Mutating a minibinder against a DUF86 protein

The target was a DUF86 domain-containing protein, or possibly a single domain of it, with this sequence: MKDIKPFLRHIIDECEYLENASRNLEFEQFIKDETLKRAFVRSLEIIGEAAKNIPDDIKNKYKHIPWKQIAGLRDVLIHKYFGVDYKNVWKIVKEDIPKLKEDISKILEGLK

The binder began as a miniprotein of 67 residues: MKEMSEKVKEFIEFLEGEIEDSDSEEEAIENVKFFLKLVRPGFTEEEIKIIREEAKEIIKEVMKARQ

Predicted starting complex, target first:
Amino acid sequence: MKDIKPFLRHIIDECEYLENASRNLEFEQFIKDETLKRAFVRSLEIIGEAAKNIPDDIKNKYKHIPWKQIAGLRDVLIHKYFGVDYKNVWKIVKEDIPKLKEDISKILEGLK
Amino acid sequence: MKEMSEKVKEFIEFLEGEIEDSDSEEEAIENVKFFLKLVRPGFTEEEIKIIREEAKEIIKEVMKARQ
């Protein structure tokens, strides 16, 4: 079995960045900041790519995690000309990322 | 005109892959909504209507093939 801990750690690391960067940030500041918008999108792409490397047997044990949506973030966001709804990027970061970090941390803990 | 741009075709192809990989009709519908919501500003309202109609047909075809 290939070691999946680096991929889990990559997801956690990006979630930590997104939480830290957004903690004292207002949506009005985010939506006007082209650098932060690109950084948040890039972090979601990294999360999605790492999730693609998680084996199906792990994904099947943790089906409450929306693995397909997470993996698809990379595929959709890398296509810049599809467009990006930054309101929904913001909502993912504020509402979904903290739970994802908690869930992935539990997986990593279970592997020790 | 009901012509699809290359951009619309590419996104529909992406959605088709997601639908085929989904475990259930409910998951497929949820995933289509999720991805469409994420990229909505990149498409006109007419394009969104086309994408929704095509995704509905793809979901129907995929789920029918599984019965």

The site ran from the target's Lys68 to Ile92, taking in two helical stretches and the loop between them, and the binder faced it with its first two helices. The structures and binding outcomes here were all computed, and none was measured in an experiment. Each mutant was built on the best design so far, the reference, and compared with it.

We begin with K7Y/L38A, which was disfavored by the calculation. In the reference, Lys7 on the binder's first helix hydrogen-bonded to the backbone of target Tyr81, while Leu38 on the second helix rested against target Leu77. The mutant could not be placed with confidence, so its contacts were unknown. Losing either the flexible hydrogen-bond donor or the leucine's nonpolar bulk could have been responsible.

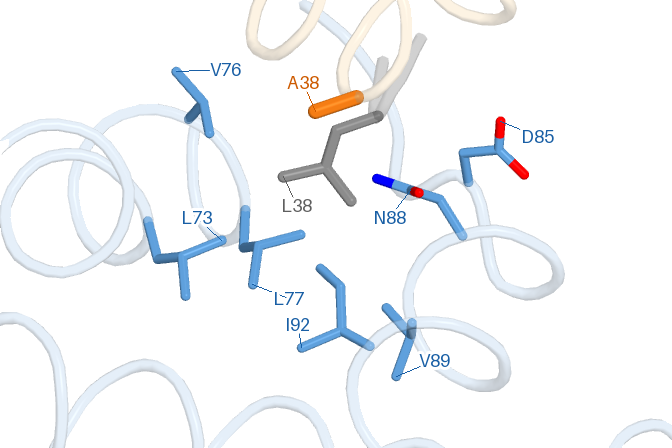
L38A is shown near target Leu77, Asp85 and Asn88, with the old side chain in gray, the new one in orange and target residues in blue. The close-ups each come from a single predicted structure, whose polar contacts are dashed; the discussion ignores those that don't recur across predictions.

With F11I/E27A/F34Y, computed binding went down, and again no reliable complex emerged. Binder Phe11 had lain against target Phe82, Glu27 had only grazed target Lys68, and Phe34 had nestled among target Gln69, Leu73 and Ile92. A hydroxyl might sit poorly in that largely nonpolar spot, though the three mutations could not be separated.

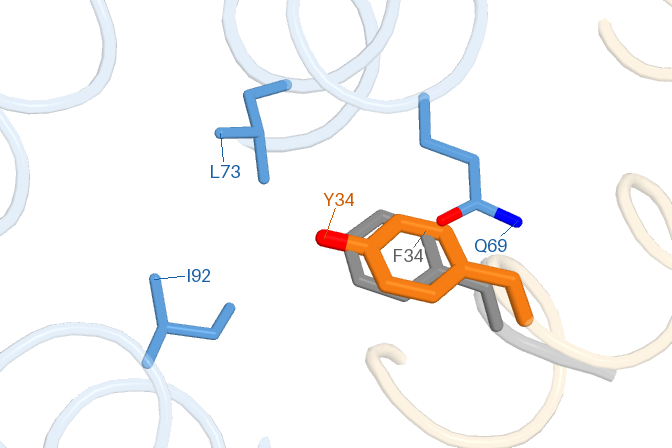
F34Y is shown with target Gln69, Leu73 and Ile92.

N31L, on the second helix, made the modelled interaction stronger. The asparagine had hydrogen-bonded to target Gln69, whereas the leucine lay against both Gln69 and Lys68. Long polar side chains have greasy stems, and covering them was probably worth more than a hydrogen bond that water could also supply. Binder Glu27 now leaned on Lys68 as well, Asp21 drew away from it, and binder Lys37 no longer sat near the like charge of target Lys91. This mutant became the reference.

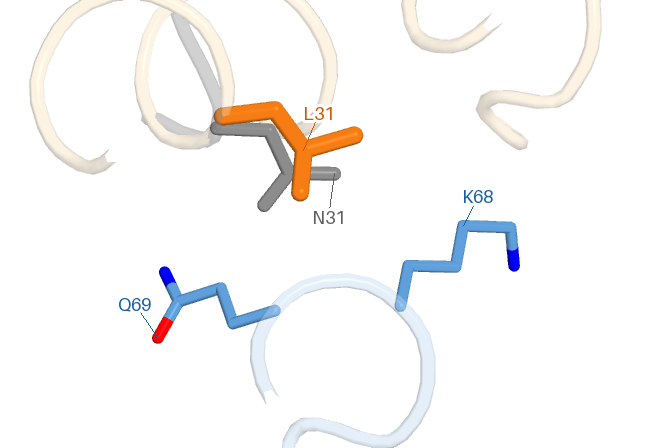
N31L is shown with target Lys68 and Gln69.

E6L/D23E/F34Q sent computed binding sharply down and left no trustworthy placement. Binder Glu6 had made no steady contact, but Asp23, in a binder loop, had formed a salt bridge with target Lys68. Glutamate kept that charge at a longer reach, while glutamine replaced the ring at 34 with a polar amide. The lost ring was a plausible cause, though an unproven one.

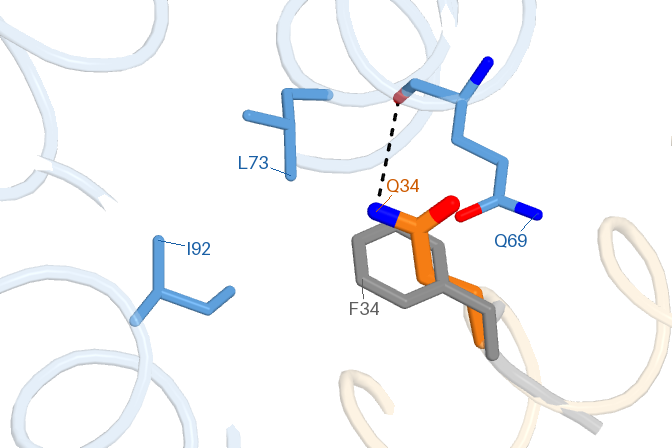
F34Q is shown with target Gln69, Leu73 and Ile92.

For K37N/F43W, the modelled interaction got weaker. Binder Lys37 had rested on target Asn88, and the asparagine made a backbone hydrogen bond to it instead. Trp43, in a binder loop, kept the old ring's contact with target Phe82 and added a hydrogen bond to its backbone. Meanwhile binder Lys7 lost its hold on target Tyr81, so the new bonds may have come at a price elsewhere.

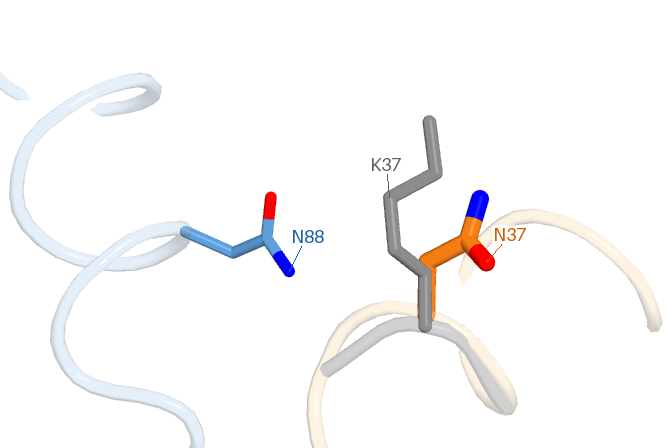
K37N is shown with target Asn88.

E10Y/S22D/F34T was heavily disfavored by the calculation, which found no dependable arrangement for the two proteins. Binder Glu10 had hydrogen-bonded to target His79 and touched Tyr81 and Phe82, while Ser22 had only brushed target Lys68. Threonine is small, branched and a poor helix former, so it seemed unlikely to fill the space left by Phe34. Every mutant that replaced this phenylalanine had lost its placement, although each carried other mutations too.

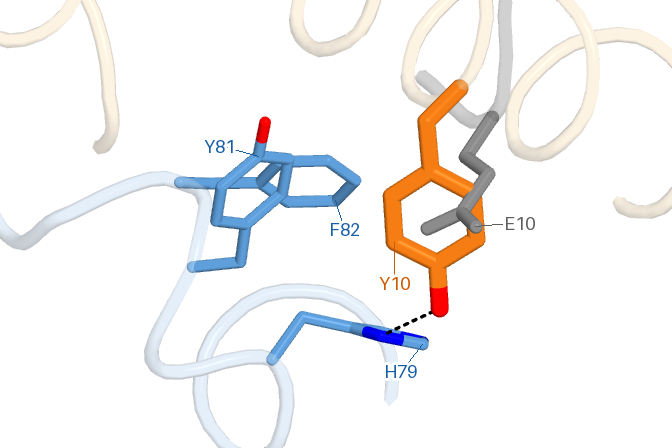
E10Y is shown with target His79, Tyr81 and Phe82.

Computed binding fell with E30Y/K37R/L38S, all on the second helix. Tyr30 made fuller contact with target Gln69 than the glutamate had, and both Arg37 and Ser38 hydrogen-bonded to target Asn88. Position 38 kept its backbone bond to target Asp85 but gave up its contact with Leu77, and binder Lys7 lost its bond to target Tyr81. The added polar contacts may not have repaid those losses.

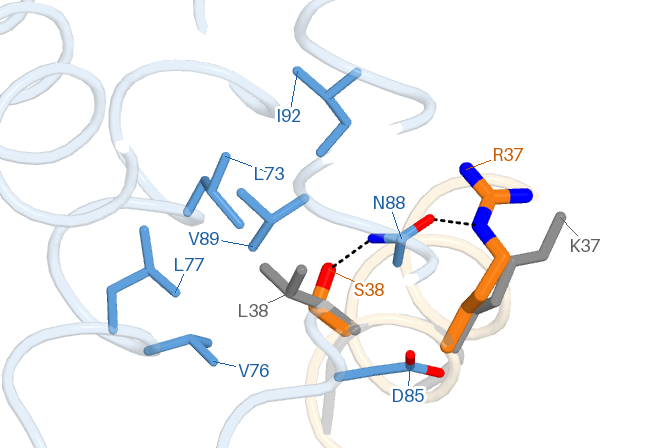
L38S and K37R are shown with target residues including Leu77, Asp85 and Asn88.

F11W/F14M/D21Y made the modelled interaction much weaker. On the first helix, Trp11 touched target Val76, whereas the phenylalanine had touched Phe82. Met14 kept the old contacts with target Asp75 and Val76, and position 21 remained at the fringe of target Lys68. Binder Lys7 and Glu10 both lost contacts with target Tyr81, hinting that the bulkier ring or the more flexible methionine had unsettled this helix.

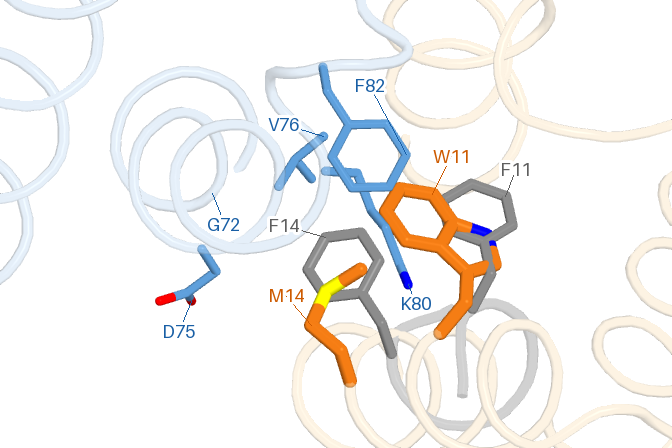
F14M and F11W are shown with target residues including Asp75, Val76 and Phe82.

K37G was favored by the calculation and became the reference. The lysine's contact with target Asn88 gave way to a backbone hydrogen bond, while binder Glu10 slipped off target Tyr81 and binder Leu38 off target Leu77. Glycine usually costs a helix some stability, but near the helix end it may have allowed a closer approach. Asn37 had made such a bond too, in a disfavored double mutant, so the bond alone was no guarantee.

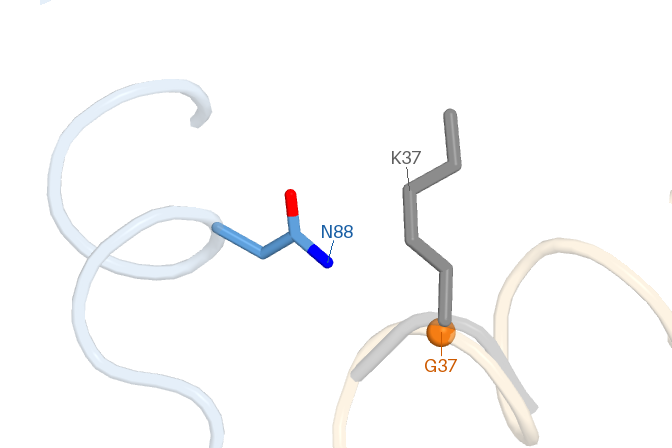
K37G is shown with target Asn88.

E3N left computed binding about where it was. Neither side chain, near the binder's amino terminus, made steady contact with the target, so the lost charge presumably mattered little. The reference stayed.

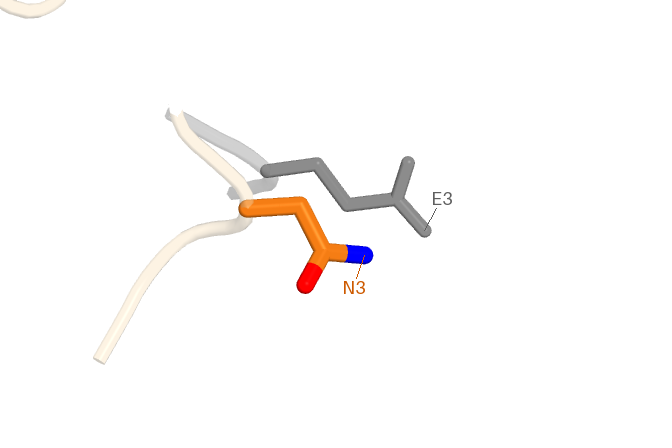
E3N is shown, with no target residue close enough to be drawn.

With S22A, the modelled interaction was essentially unchanged. Serine and alanine alike only skimmed target Lys68 from the binder loop, suggesting that the hydroxyl had contributed little. Binder Glu10 picked up a hydrogen bond to target His79, but the mutation was not kept.

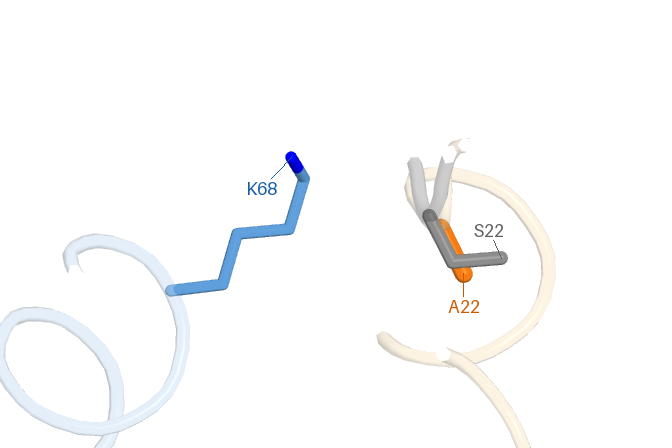
S22A is shown with target Lys68.

F14H/F35Q/L38E drove computed binding far down, and the complex could not be modelled reliably. Binder Phe14 had covered target Asp75 and Val76, and Phe35 had lain across target Gln69, Gly72 and Val76, where the glycine leaves room for a flat ring. Leu38 had bonded through its backbone to target Asp85, which a glutamate might repel. Making all three polar probably stripped away much of the binder's hydrophobic face.

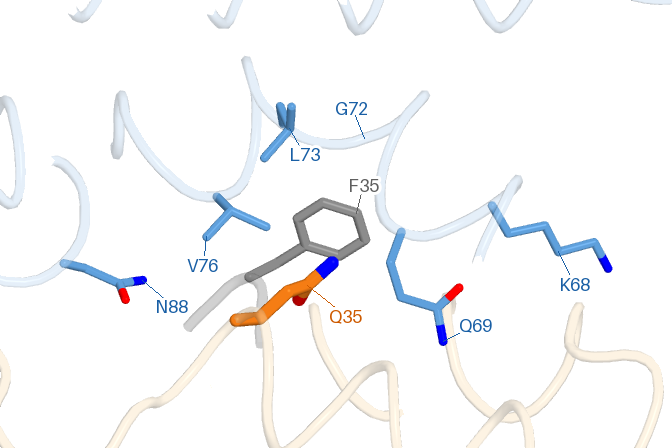
F35Q is shown with target residues including Gln69, Gly72 and Val76.

The calculation was indifferent to E18Q. Glu18, on the first helix, had sat near the like charge of target Asp75, and the neutral glutamine just reached target Lys68. Relieving a repulsion might have been expected to help, but water may already have screened this one. The reference was retained.

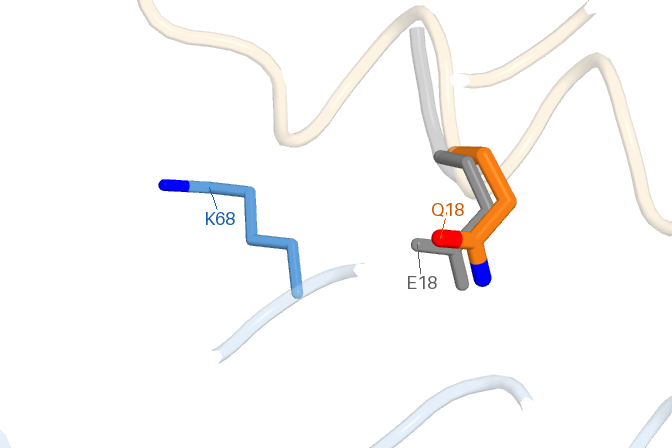
E18Q is shown with target Lys68.

F14Y/D23Y weakened the modelled interaction. Tyr14 lay against target Asp75 and Val76 just as the phenylalanine had. Tyr23, however, traded the aspartate's salt bridge with target Lys68 for a faint touch on target Asn60, and binder Glu27 lost its own salt bridge and contact with that lysine.

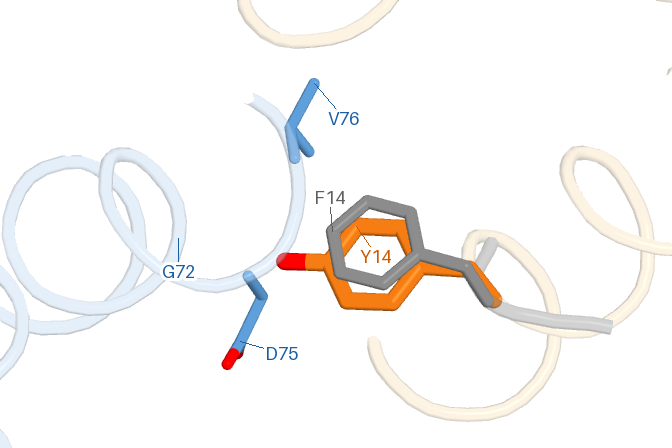
F14Y is shown with target Gly72, Asp75 and Val76.

F14Y alone made no real difference to computed binding and was not kept. The ring held the same contacts, and binder Leu38 gained contact with target Leu73 and Val76. With the hydroxyl tolerated, the previous loss pointed to D23Y, most likely through the broken salt bridges to Lys68.

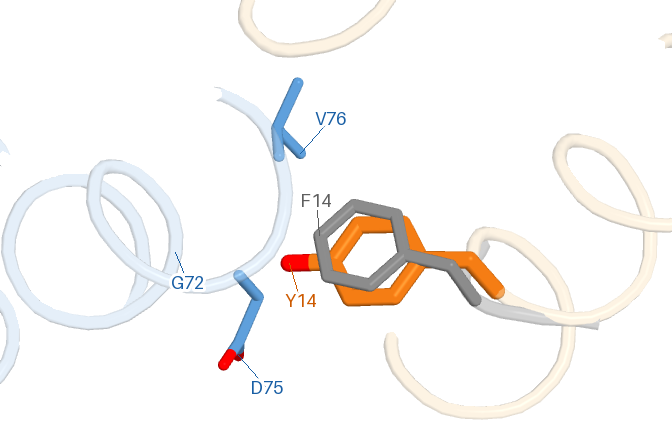
F14Y, as a single mutation, is shown with target Gly72, Asp75 and Val76.

With M1S/E18Q, computed binding went up, giving a new reference. Gln18 again removed the negative charge beside target Asp75 and grazed target Lys68, while neither methionine nor serine at the binder's first position made steady contact. Since E18Q alone had been neutral, the gain seemed to need M1S, by itself or in combination. The contacts did not explain why.

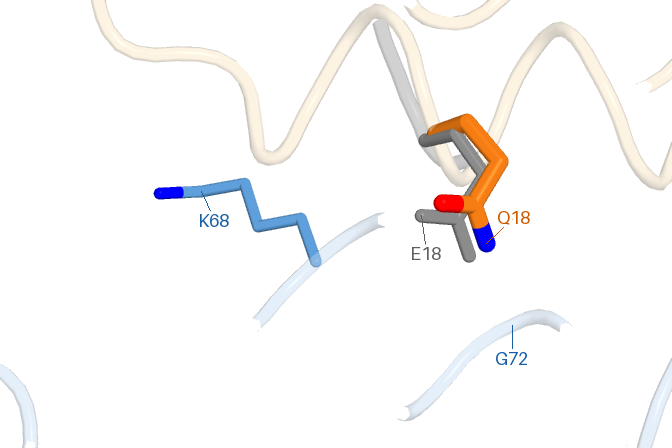
E18Q is shown with target Lys68 and Gly72.

F11Q/S22A/S24D was favored by the calculation and was carried forward. Binder Phe11 had touched target Val76 and Phe82, whereas the glutamine hydrogen-bonded to target Lys80. Ala22 stayed at the edge of target Lys68, and position 24 made no steady contact before or after. Binder Val39 moved from target Gly83 to Val76, binder Lys7 lost its bond to target Tyr81, and binder Glu10 left target Phe82. The new hydrogen bond may have helped, but neither F11Q nor S24D was tried alone.

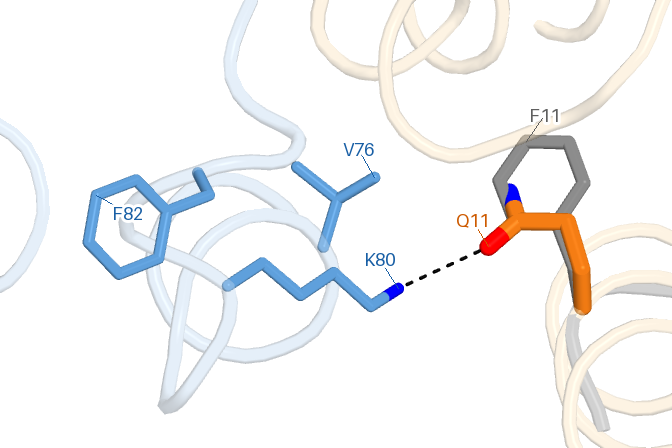
F11Q is shown with target Val76, Lys80 and Phe82.

That mutant was the best overall, with a confidently modelled interface and far better predicted binding than the start. It carried M1S/F11Q/E18Q/S22A/S24D/N31L/K37G, and its sequence was: SKEMSEKVKEQIEFLEGQIEDADDEEEAIELVKFFLGLVRPGFTEEEIKIIREEAKEIIKEVMKARQ

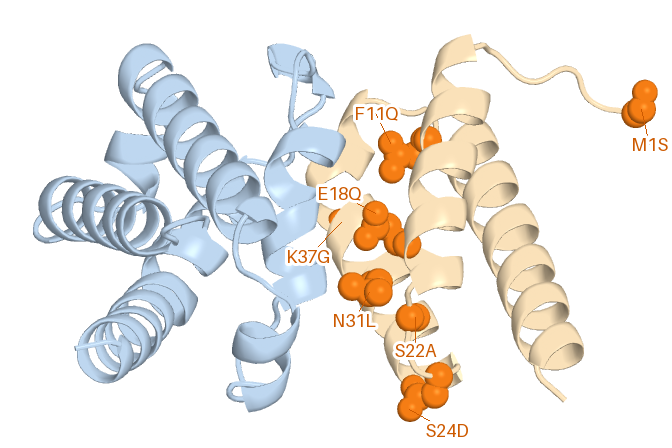
The final complex is shown with the target in pale blue, the binder in pale orange and the side chains that differ from the start as orange spheres.

So what did this target want? The predictions favored a hydrophobic center, with binder Phe34 against target Gln69, Leu73 and Ile92, Phe35 over Gly72 and Val76, and an aromatic ring at 14, phenylalanine or tyrosine, on Asp75 and Val76. Binder Leu38 lay against target Asn88 and Ile92, and Val39 against Val76. At one edge, the predictions favored leucine at 31 along target Lys68 and Gln69, with acidic residues at 23 and 27 pairing with that lysine. At the other, they favored glycine at 37, in a stretch where the backbone of binder residues 37, 38 and 42 bonded to target Asn88, Asp85 and Gly83, and Pro41 rested on the target loop. Position 11 accommodated a glutamine reaching target Lys80.

The changes to avoid, by these predictions, were giving up the acid at 23 and putting small or polar side chains at 34, 35 or 38, though the latter warning rested on mutants with several mutations. Extra hydrogen bonds did not reliably raise computed binding, and the clearest single gains came from a leucine that covered more of the target and a glycine that may simply have made room.